Designing a minibinder for an Hpt domain

A histidine, set among serines, leucines and arginines, marks this mostly helical site on an Hpt domain-containing protein from Moraxellaceae. All structures and effects on binding described here are computed, not measured.

Target sequence: MTFLDNHKTSVLDETTLTSLGGTSGLASPLVKRVITLYRQEAEKLVHGIENAFEVDDQEVLSRSAHTLKSSSASIGANALSHVAKHIEHLARQARIAEAKALSSVLSSEFTRLMDELNSLEQKLTLTRA

Starting binder, 68 residues: SNMSEEDKIILIILKAIARFREEGLTTKEELRRIFKELLKENGIDPDENKEFIEKLFEYFAKAIFENQ

Predicted structure:
Amino acid sequence: MTFLDNHKTSVLDETTLTSLGGTSGLASPLVKRVITLYRQEAEKLVHGIENAFEVDDQEVLSRSAHTLKSSSASIGANALSHVAKHIEHLARQARIAEAKALSSVLSSEFTRLMDELNSLEQKLTLTRA
Amino acid sequence: SNMSEEDKIILIILKAIARFREEGLTTKEELRRIFKELLKENGIDPDENKEFIEKLFEYFAKAIFENQ
């Protein structure tokens, strides 16, 4: 079931990152640093969730999904945040097999988000010329 | 590999914002309180990085409370 299609949740709401930059918008050095740190943290969290599926570690799964949900929301990565929210919900109910069924959606939305962040950074570089 | 203390502080403000939104809080002082609590929970002395912490907080607070 592709529950994201029913919600039409954005991969990345760029206004969130623009707002984080204040008057400098996406050109802010702070925004670039936040994106870099988020990529590294999100990658670790996604791998941790996938490992927790394999070893049936409910506590790690719940904690990692909660952190991914929160971190993704803070940068406007609403689709990935939404998937993480559902994984967290199921993990807290000990429904690990159902949470594991979201693994392909999690991986797909992570890849789409990374591609969107790359595209965003490339647009910034090109428009300065 | 190990993150710098400034990098840890950036991740902590992101977590503070998420918790602030999840709890339905609405004031700058409530966001500041959560940020300070999370810094302490992660062993970061707010006075050692005072200028960076305040600059970072004001950047995010502006985005949340002054954005049009």

Each trial makes substitutions in the baseline, the best binder so far.

What do R21Q and Y59F do to the starting design? They are expected to reduce affinity and are dropped. Binder Arg21 only grazes target Ala73, while binder Tyr59 rests on target Leu30. The variant cannot be placed reliably, so the cause is unclear.

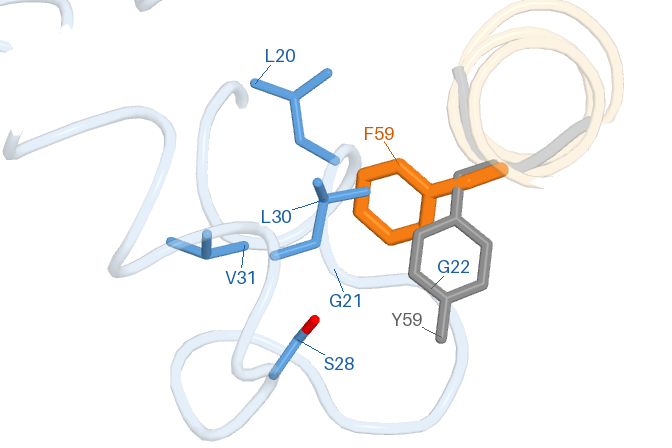
Y59F, overlaid on the earlier pose near target Leu20 and Leu30, with the old side chain gray, the new one orange and target residues blue. Each close-up shows one of several predicted models, with close polar atoms joined by dashes; the description keeps to bonds found in a majority of the models.

How do M3F and F60H fare? The pair underperforms in silico, with no dependable pose. Binder Met3 hardly reaches target Glu41, but binder Phe60 lies against target Leu20 and Leu30. A polar histidine may suit those leucines poorly, though its effect is not isolated.

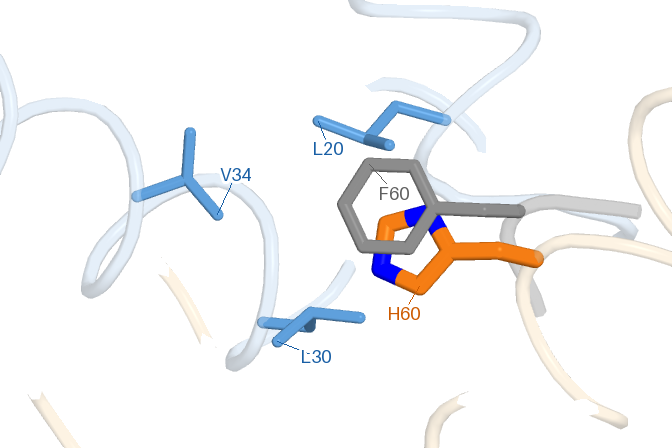
F60H beside target Leu20, Leu30 and Val34.

What follows from K36L and Y59R? This variant is far superior by the score and becomes the baseline. Binder position 36, on helix 2, has no lasting target contact before or after. On helix 3, Arg59 keeps the tyrosine's contact with target Leu30 and adds a hydrogen bond to the backbone of target Leu20. Arginine's long stem and hydrogen-donating tip can serve both roles, a plausible source of the gain, although K36L may contribute.

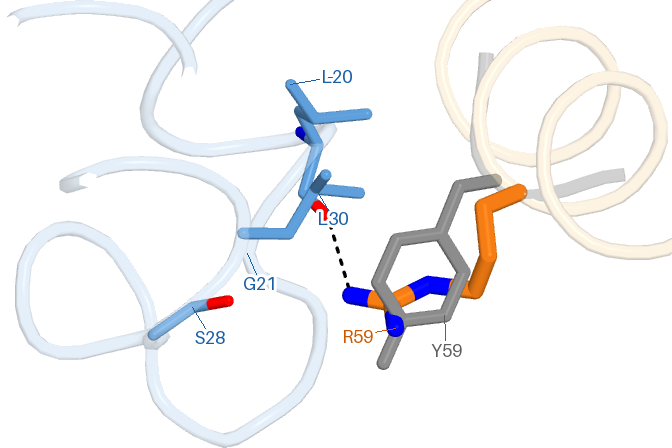
Y59R with target Leu20, Gly21, Ser28 and Leu30.

Where do I10S and A18K leave the design? They are expected to reduce affinity greatly, and no reliable pose emerges. In the baseline, Ile10 lies on target Arg33 and Leu37, and Ala18 on target Ser70. Serine may give up too much nonpolar surface, or lysine may crowd a close approach.

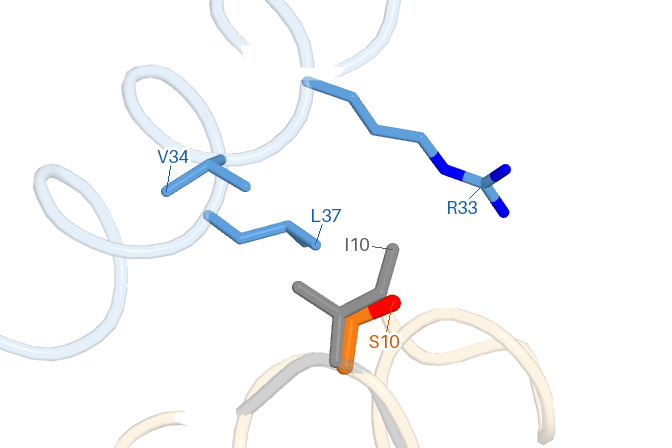
I10S, overlaid on the earlier pose, with target Arg33, Val34 and Leu37.

What happens with S4K and E6P? The result is inferior by the score. Binder Glu6 loses its salt bridge to target Arg33, and position 4 loses a faint contact with the same arginine. The missing charge pair is a likely cost.

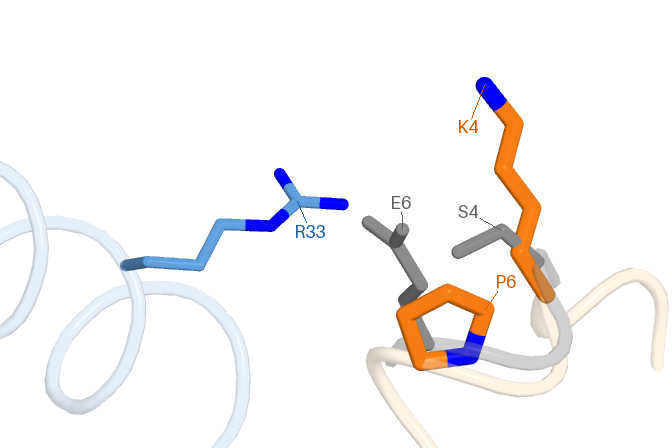
E6P and S4K near target Arg33.

How does the binder respond to L14F and R21Y? It underperforms in silico. Binder position 14 moves from target Ser74 to Tyr38 and Ser71, while binder position 21 makes only glancing contacts either way. New contacts form elsewhere with target Arg33 and His66, but they may not repay the losses, which include binder Glu22's salt bridge to target Lys69 and binder Arg59's packing against target Leu30.

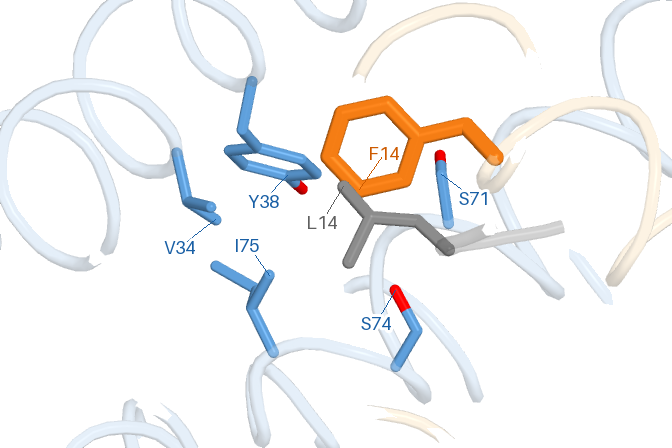
L14F among target Val34, Tyr38, Ser71, Ser74 and Ile75.

What is the effect of E22F and A63I? They are expected to enhance affinity greatly, and both join the baseline. Binder position 22 trades its salt bridge with target Lys69 for packing against target His66. Binder Ile63 covers target Thr16 and Leu20, where alanine meets Ser19 and Leu20. Binder Ile10 also gains target Leu30 and Val34, and the backbone of binder Ala18 hydrogen-bonds to target His66, although binder Ala18 and Arg59 lose some packing. Larger nonpolar side chains seem to improve the fit, but neither can take sole credit.

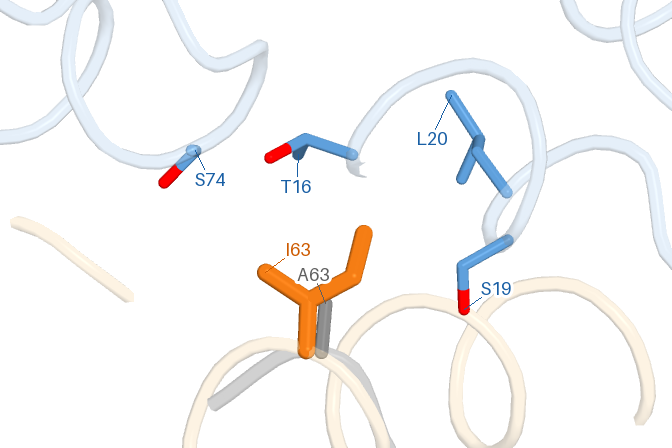
A63I near target Thr16, Ser19, Leu20 and Ser74, with the old binder overlaid on the new pose.

What comes of N49Y and F57L? The variant outperforms the baseline in silico and replaces it. Both positions lie on binder helix 3 and have no steady contact with the target in either form, so the contacts do not explain the gain.

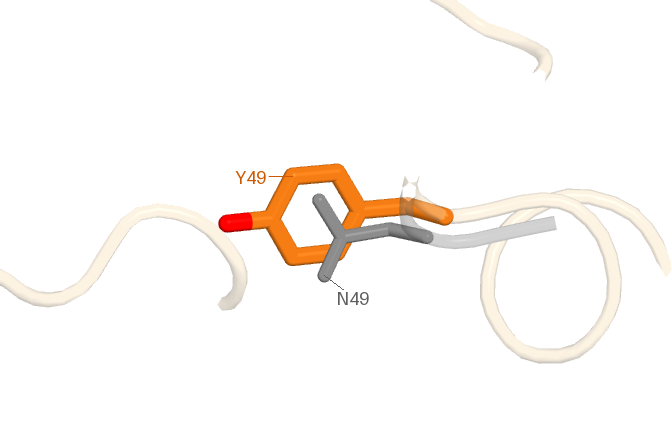
N49Y, with no target residue close enough to draw.

How do L14F and R21D compare with this baseline? They are about level by the score and are not kept. Binder Leu14 only brushes target Ser71 and Ser74, whereas phenylalanine packs against both and against target Val34, Tyr38 and Ile75. Binder Arg21 by now hydrogen-bonds to target Ser70 and Ser74; aspartate instead touches target His66 and pairs with Lys69. Binder Ile10 loses target Leu30, and gains and losses may cancel.

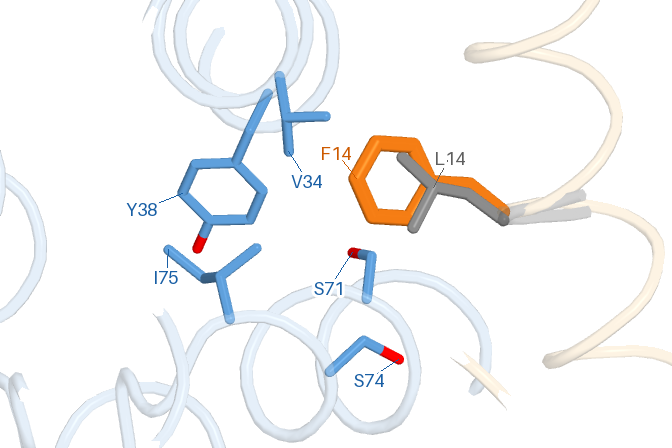
L14F with target Val34, Tyr38, Ser71, Ser74 and Ile75.

What about K8R with L14F? Predicted affinity hardly changes, and the baseline stays. Binder position 8 remains off the interface. Phe14 meets target Val34, Ser71, Ser74 and Ile75, but binder Ile10 loses its contact with that valine.

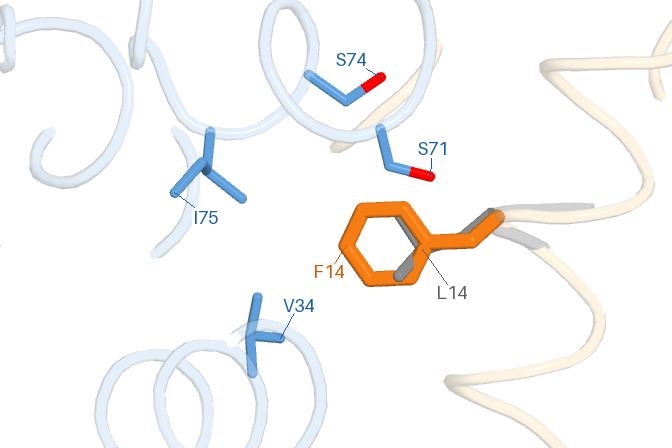
L14F beside target Val34, Ser71, Ser74 and Ile75.

How does L14F do alongside E58D? The pair roughly ties in silico and is set aside. Binder position 58 has no lasting target contact as either acid, and Phe14 packs as in the previous trial.

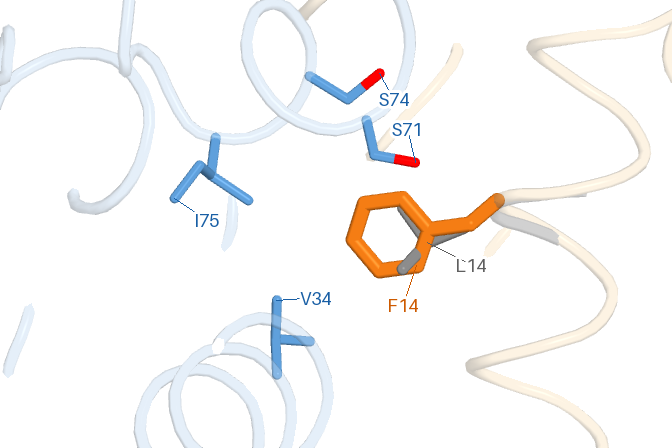
L14F near target Val34, Ser71, Ser74 and Ile75.

What results from L14F and E23L? Affinity is expected to stay about the same, so neither is adopted. Binder position 23 does not engage the target in either form, and Phe14 repeats its contacts. Ties with such different partners suggest that extra packing here adds little.

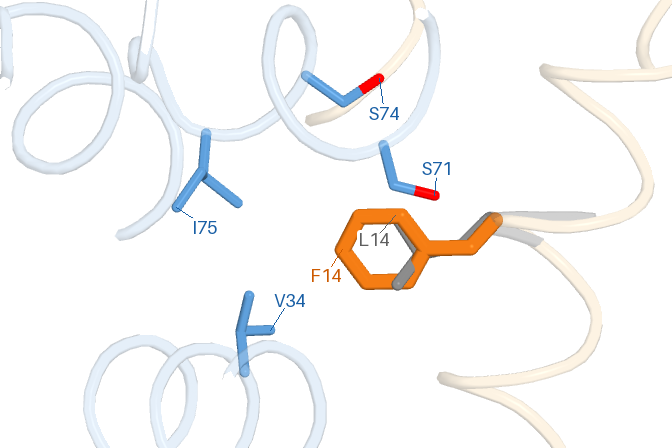
L14F and target Val34, Ser71, Ser74 and Ile75.

Where do R21E and R59L rank? The variant is inferior by the score. Binder Glu21 keeps a hydrogen bond to the side chain of target Ser70, but loses those to its backbone and to target Ser74. Binder Leu59 still touches target Leu20, yet its side chain cannot bond to that backbone and no longer reaches target Gly22. Either set of losses could be responsible.

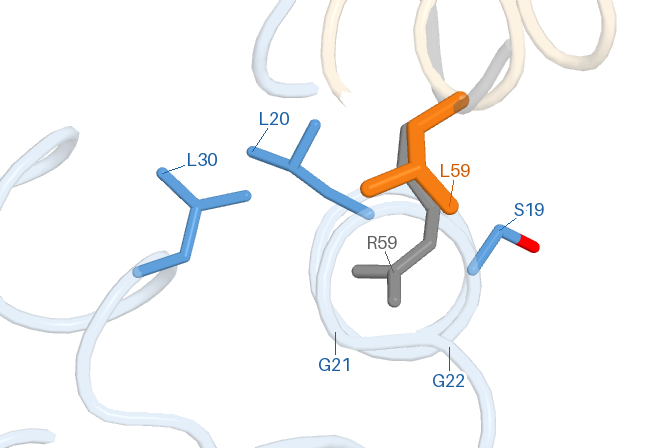
R59L with target Leu20, Gly21, Gly22 and Leu30.

What do E6D and F60L bring? A large reduction in affinity is expected, and the pose is uncertain. In the baseline, Glu6 pairs with target Arg33, and Phe60 rests on target Leu20 and Ser74. Both replacements keep the charged or nonpolar character but are smaller, suggesting that reach matters at one position or both.

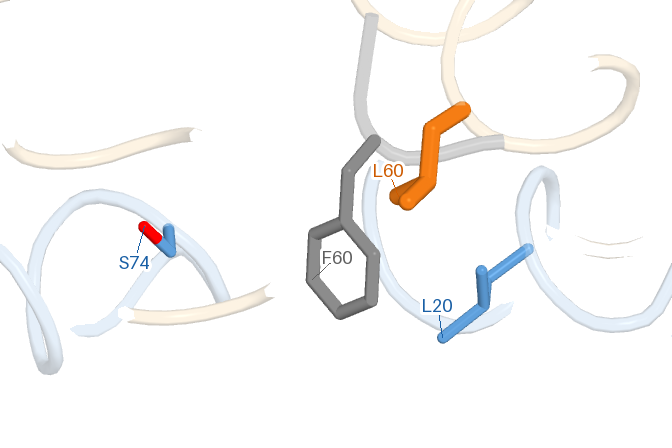
F60L beside target Leu20 and Ser74.

How do R21G and F22W perform? They roughly match the baseline in silico and are not carried forward. Binder Gly21 gives up the hydrogen bonds to target Ser70 and Ser74. Binder Trp22 keeps the phenylalanine's contacts with target His66 and Arg92, adds Ser62 and Arg63, and bonds to the histidine through its own backbone. The larger ring may offset the missing arginine.

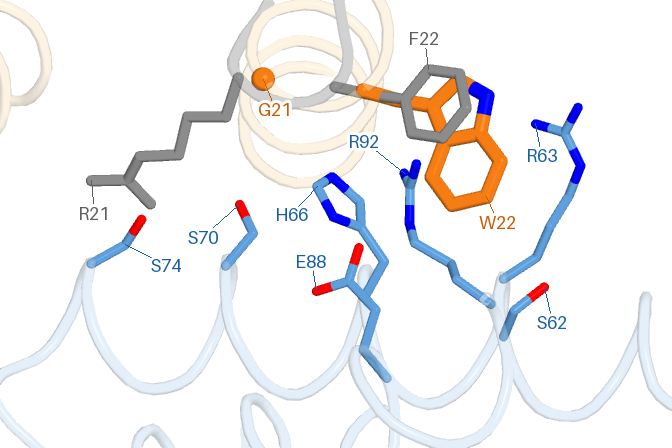
F22W and R21G with target Ser62, Arg63, His66, Ser70, Ser74 and Arg92.

What is the outcome of D7N and F22L? The pair is far inferior by the score. Binder Asn7 still touches target Leu37, but the salt bridge to target Arg33 becomes a simple hydrogen bond. Binder Leu22 keeps target His66 and loses Arg92, while binder Arg21 loses its bond to target Ser74. The lost charge, the lost ring or both may be the cause.

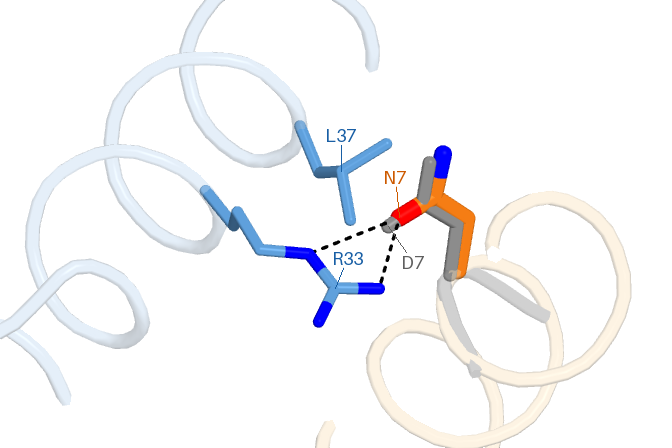
D7N near target Arg33 and Leu37.

How do S4E and R59K turn out? They underperform badly in silico. Binder position 4 loses its faint contact with target Arg33. Binder Lys59 retains both packing and the backbone bond at target Leu20, exchanging target Gly22 for Leu30. Elsewhere, binder Phe52 loses target Leu30 and binder Arg21 loses its bond to target Ser74. Keeping the backbone bond is apparently not enough, though S4E may share the blame.

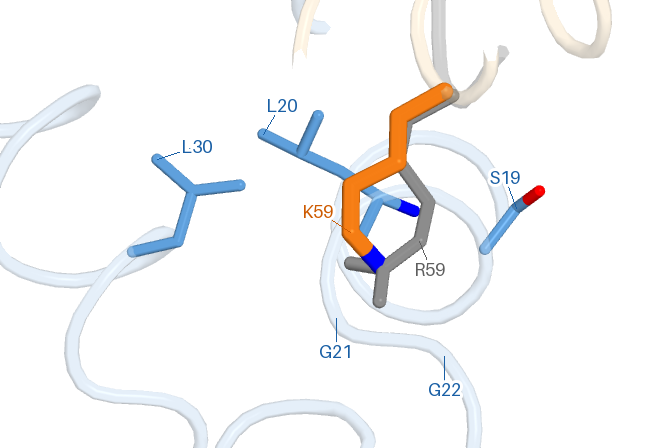
R59K beside target Leu20, Gly21, Gly22 and Leu30.

What do L11G and R59Q do? They are expected to reduce affinity sharply, and no trustworthy pose results. Glycine removes the side chain that binder Leu11 lays on target Leu37 and may loosen the helix. Glutamine, shorter than arginine and uncharged, may fail to reproduce the contacts with target Leu20 and Gly22.

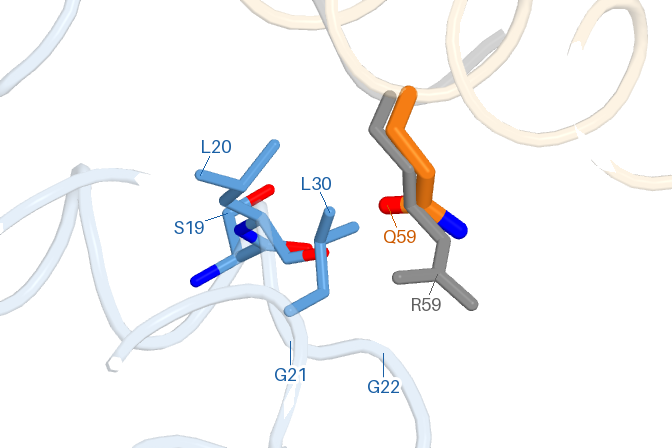
R59Q near target Leu20, Gly21, Gly22 and Leu30.

The best design overall carries E22F, K36L, N49Y, F57L, Y59R and A63I. It is far superior to the start by the score, and its interface is predicted with confidence.

Final sequence: SNMSEEDKIILIILKAIARFRFEGLTTKEELRRIFLELLKENGIDPDEYKEFIEKLLERFAKIIFENQ

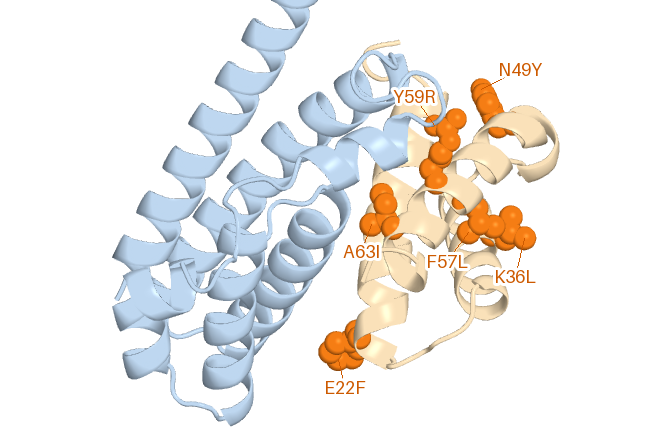
The final complex, with the target pale blue, the binder pale orange and side chains that differ from the start as orange spheres.

On binder helix 1, the predictions favor acidic Glu6 and Asp7 to pair with target Arg33, and nonpolar Ile10 and Leu11 against target Leu37, with the isoleucine also reaching Leu30 and Val34. Further along, they favor a small Ala18 whose backbone bonds to target His66 and Ser70, Arg21 to donate hydrogen bonds to target Ser70 and Ser74, and an aromatic ring at position 22 against target His66 and Arg92. On binder helix 3, they favor hydrophobic Phe52 and Leu56 on target Leu30, bulky Phe60 and Ile63 on target Leu20, and Arg59 bonded to that leucine's backbone.

Because the substitutions come in pairs, the warnings are tentative. The predictions argue against removing or shortening the binder's acids at 6 and 7, shrinking its hydrophobic side chains at 10, 11 and 60, placing lysine at 18 or leucine at 22, and replacing Arg59. Enlarging binder Leu14 to phenylalanine adds contacts but no predicted affinity.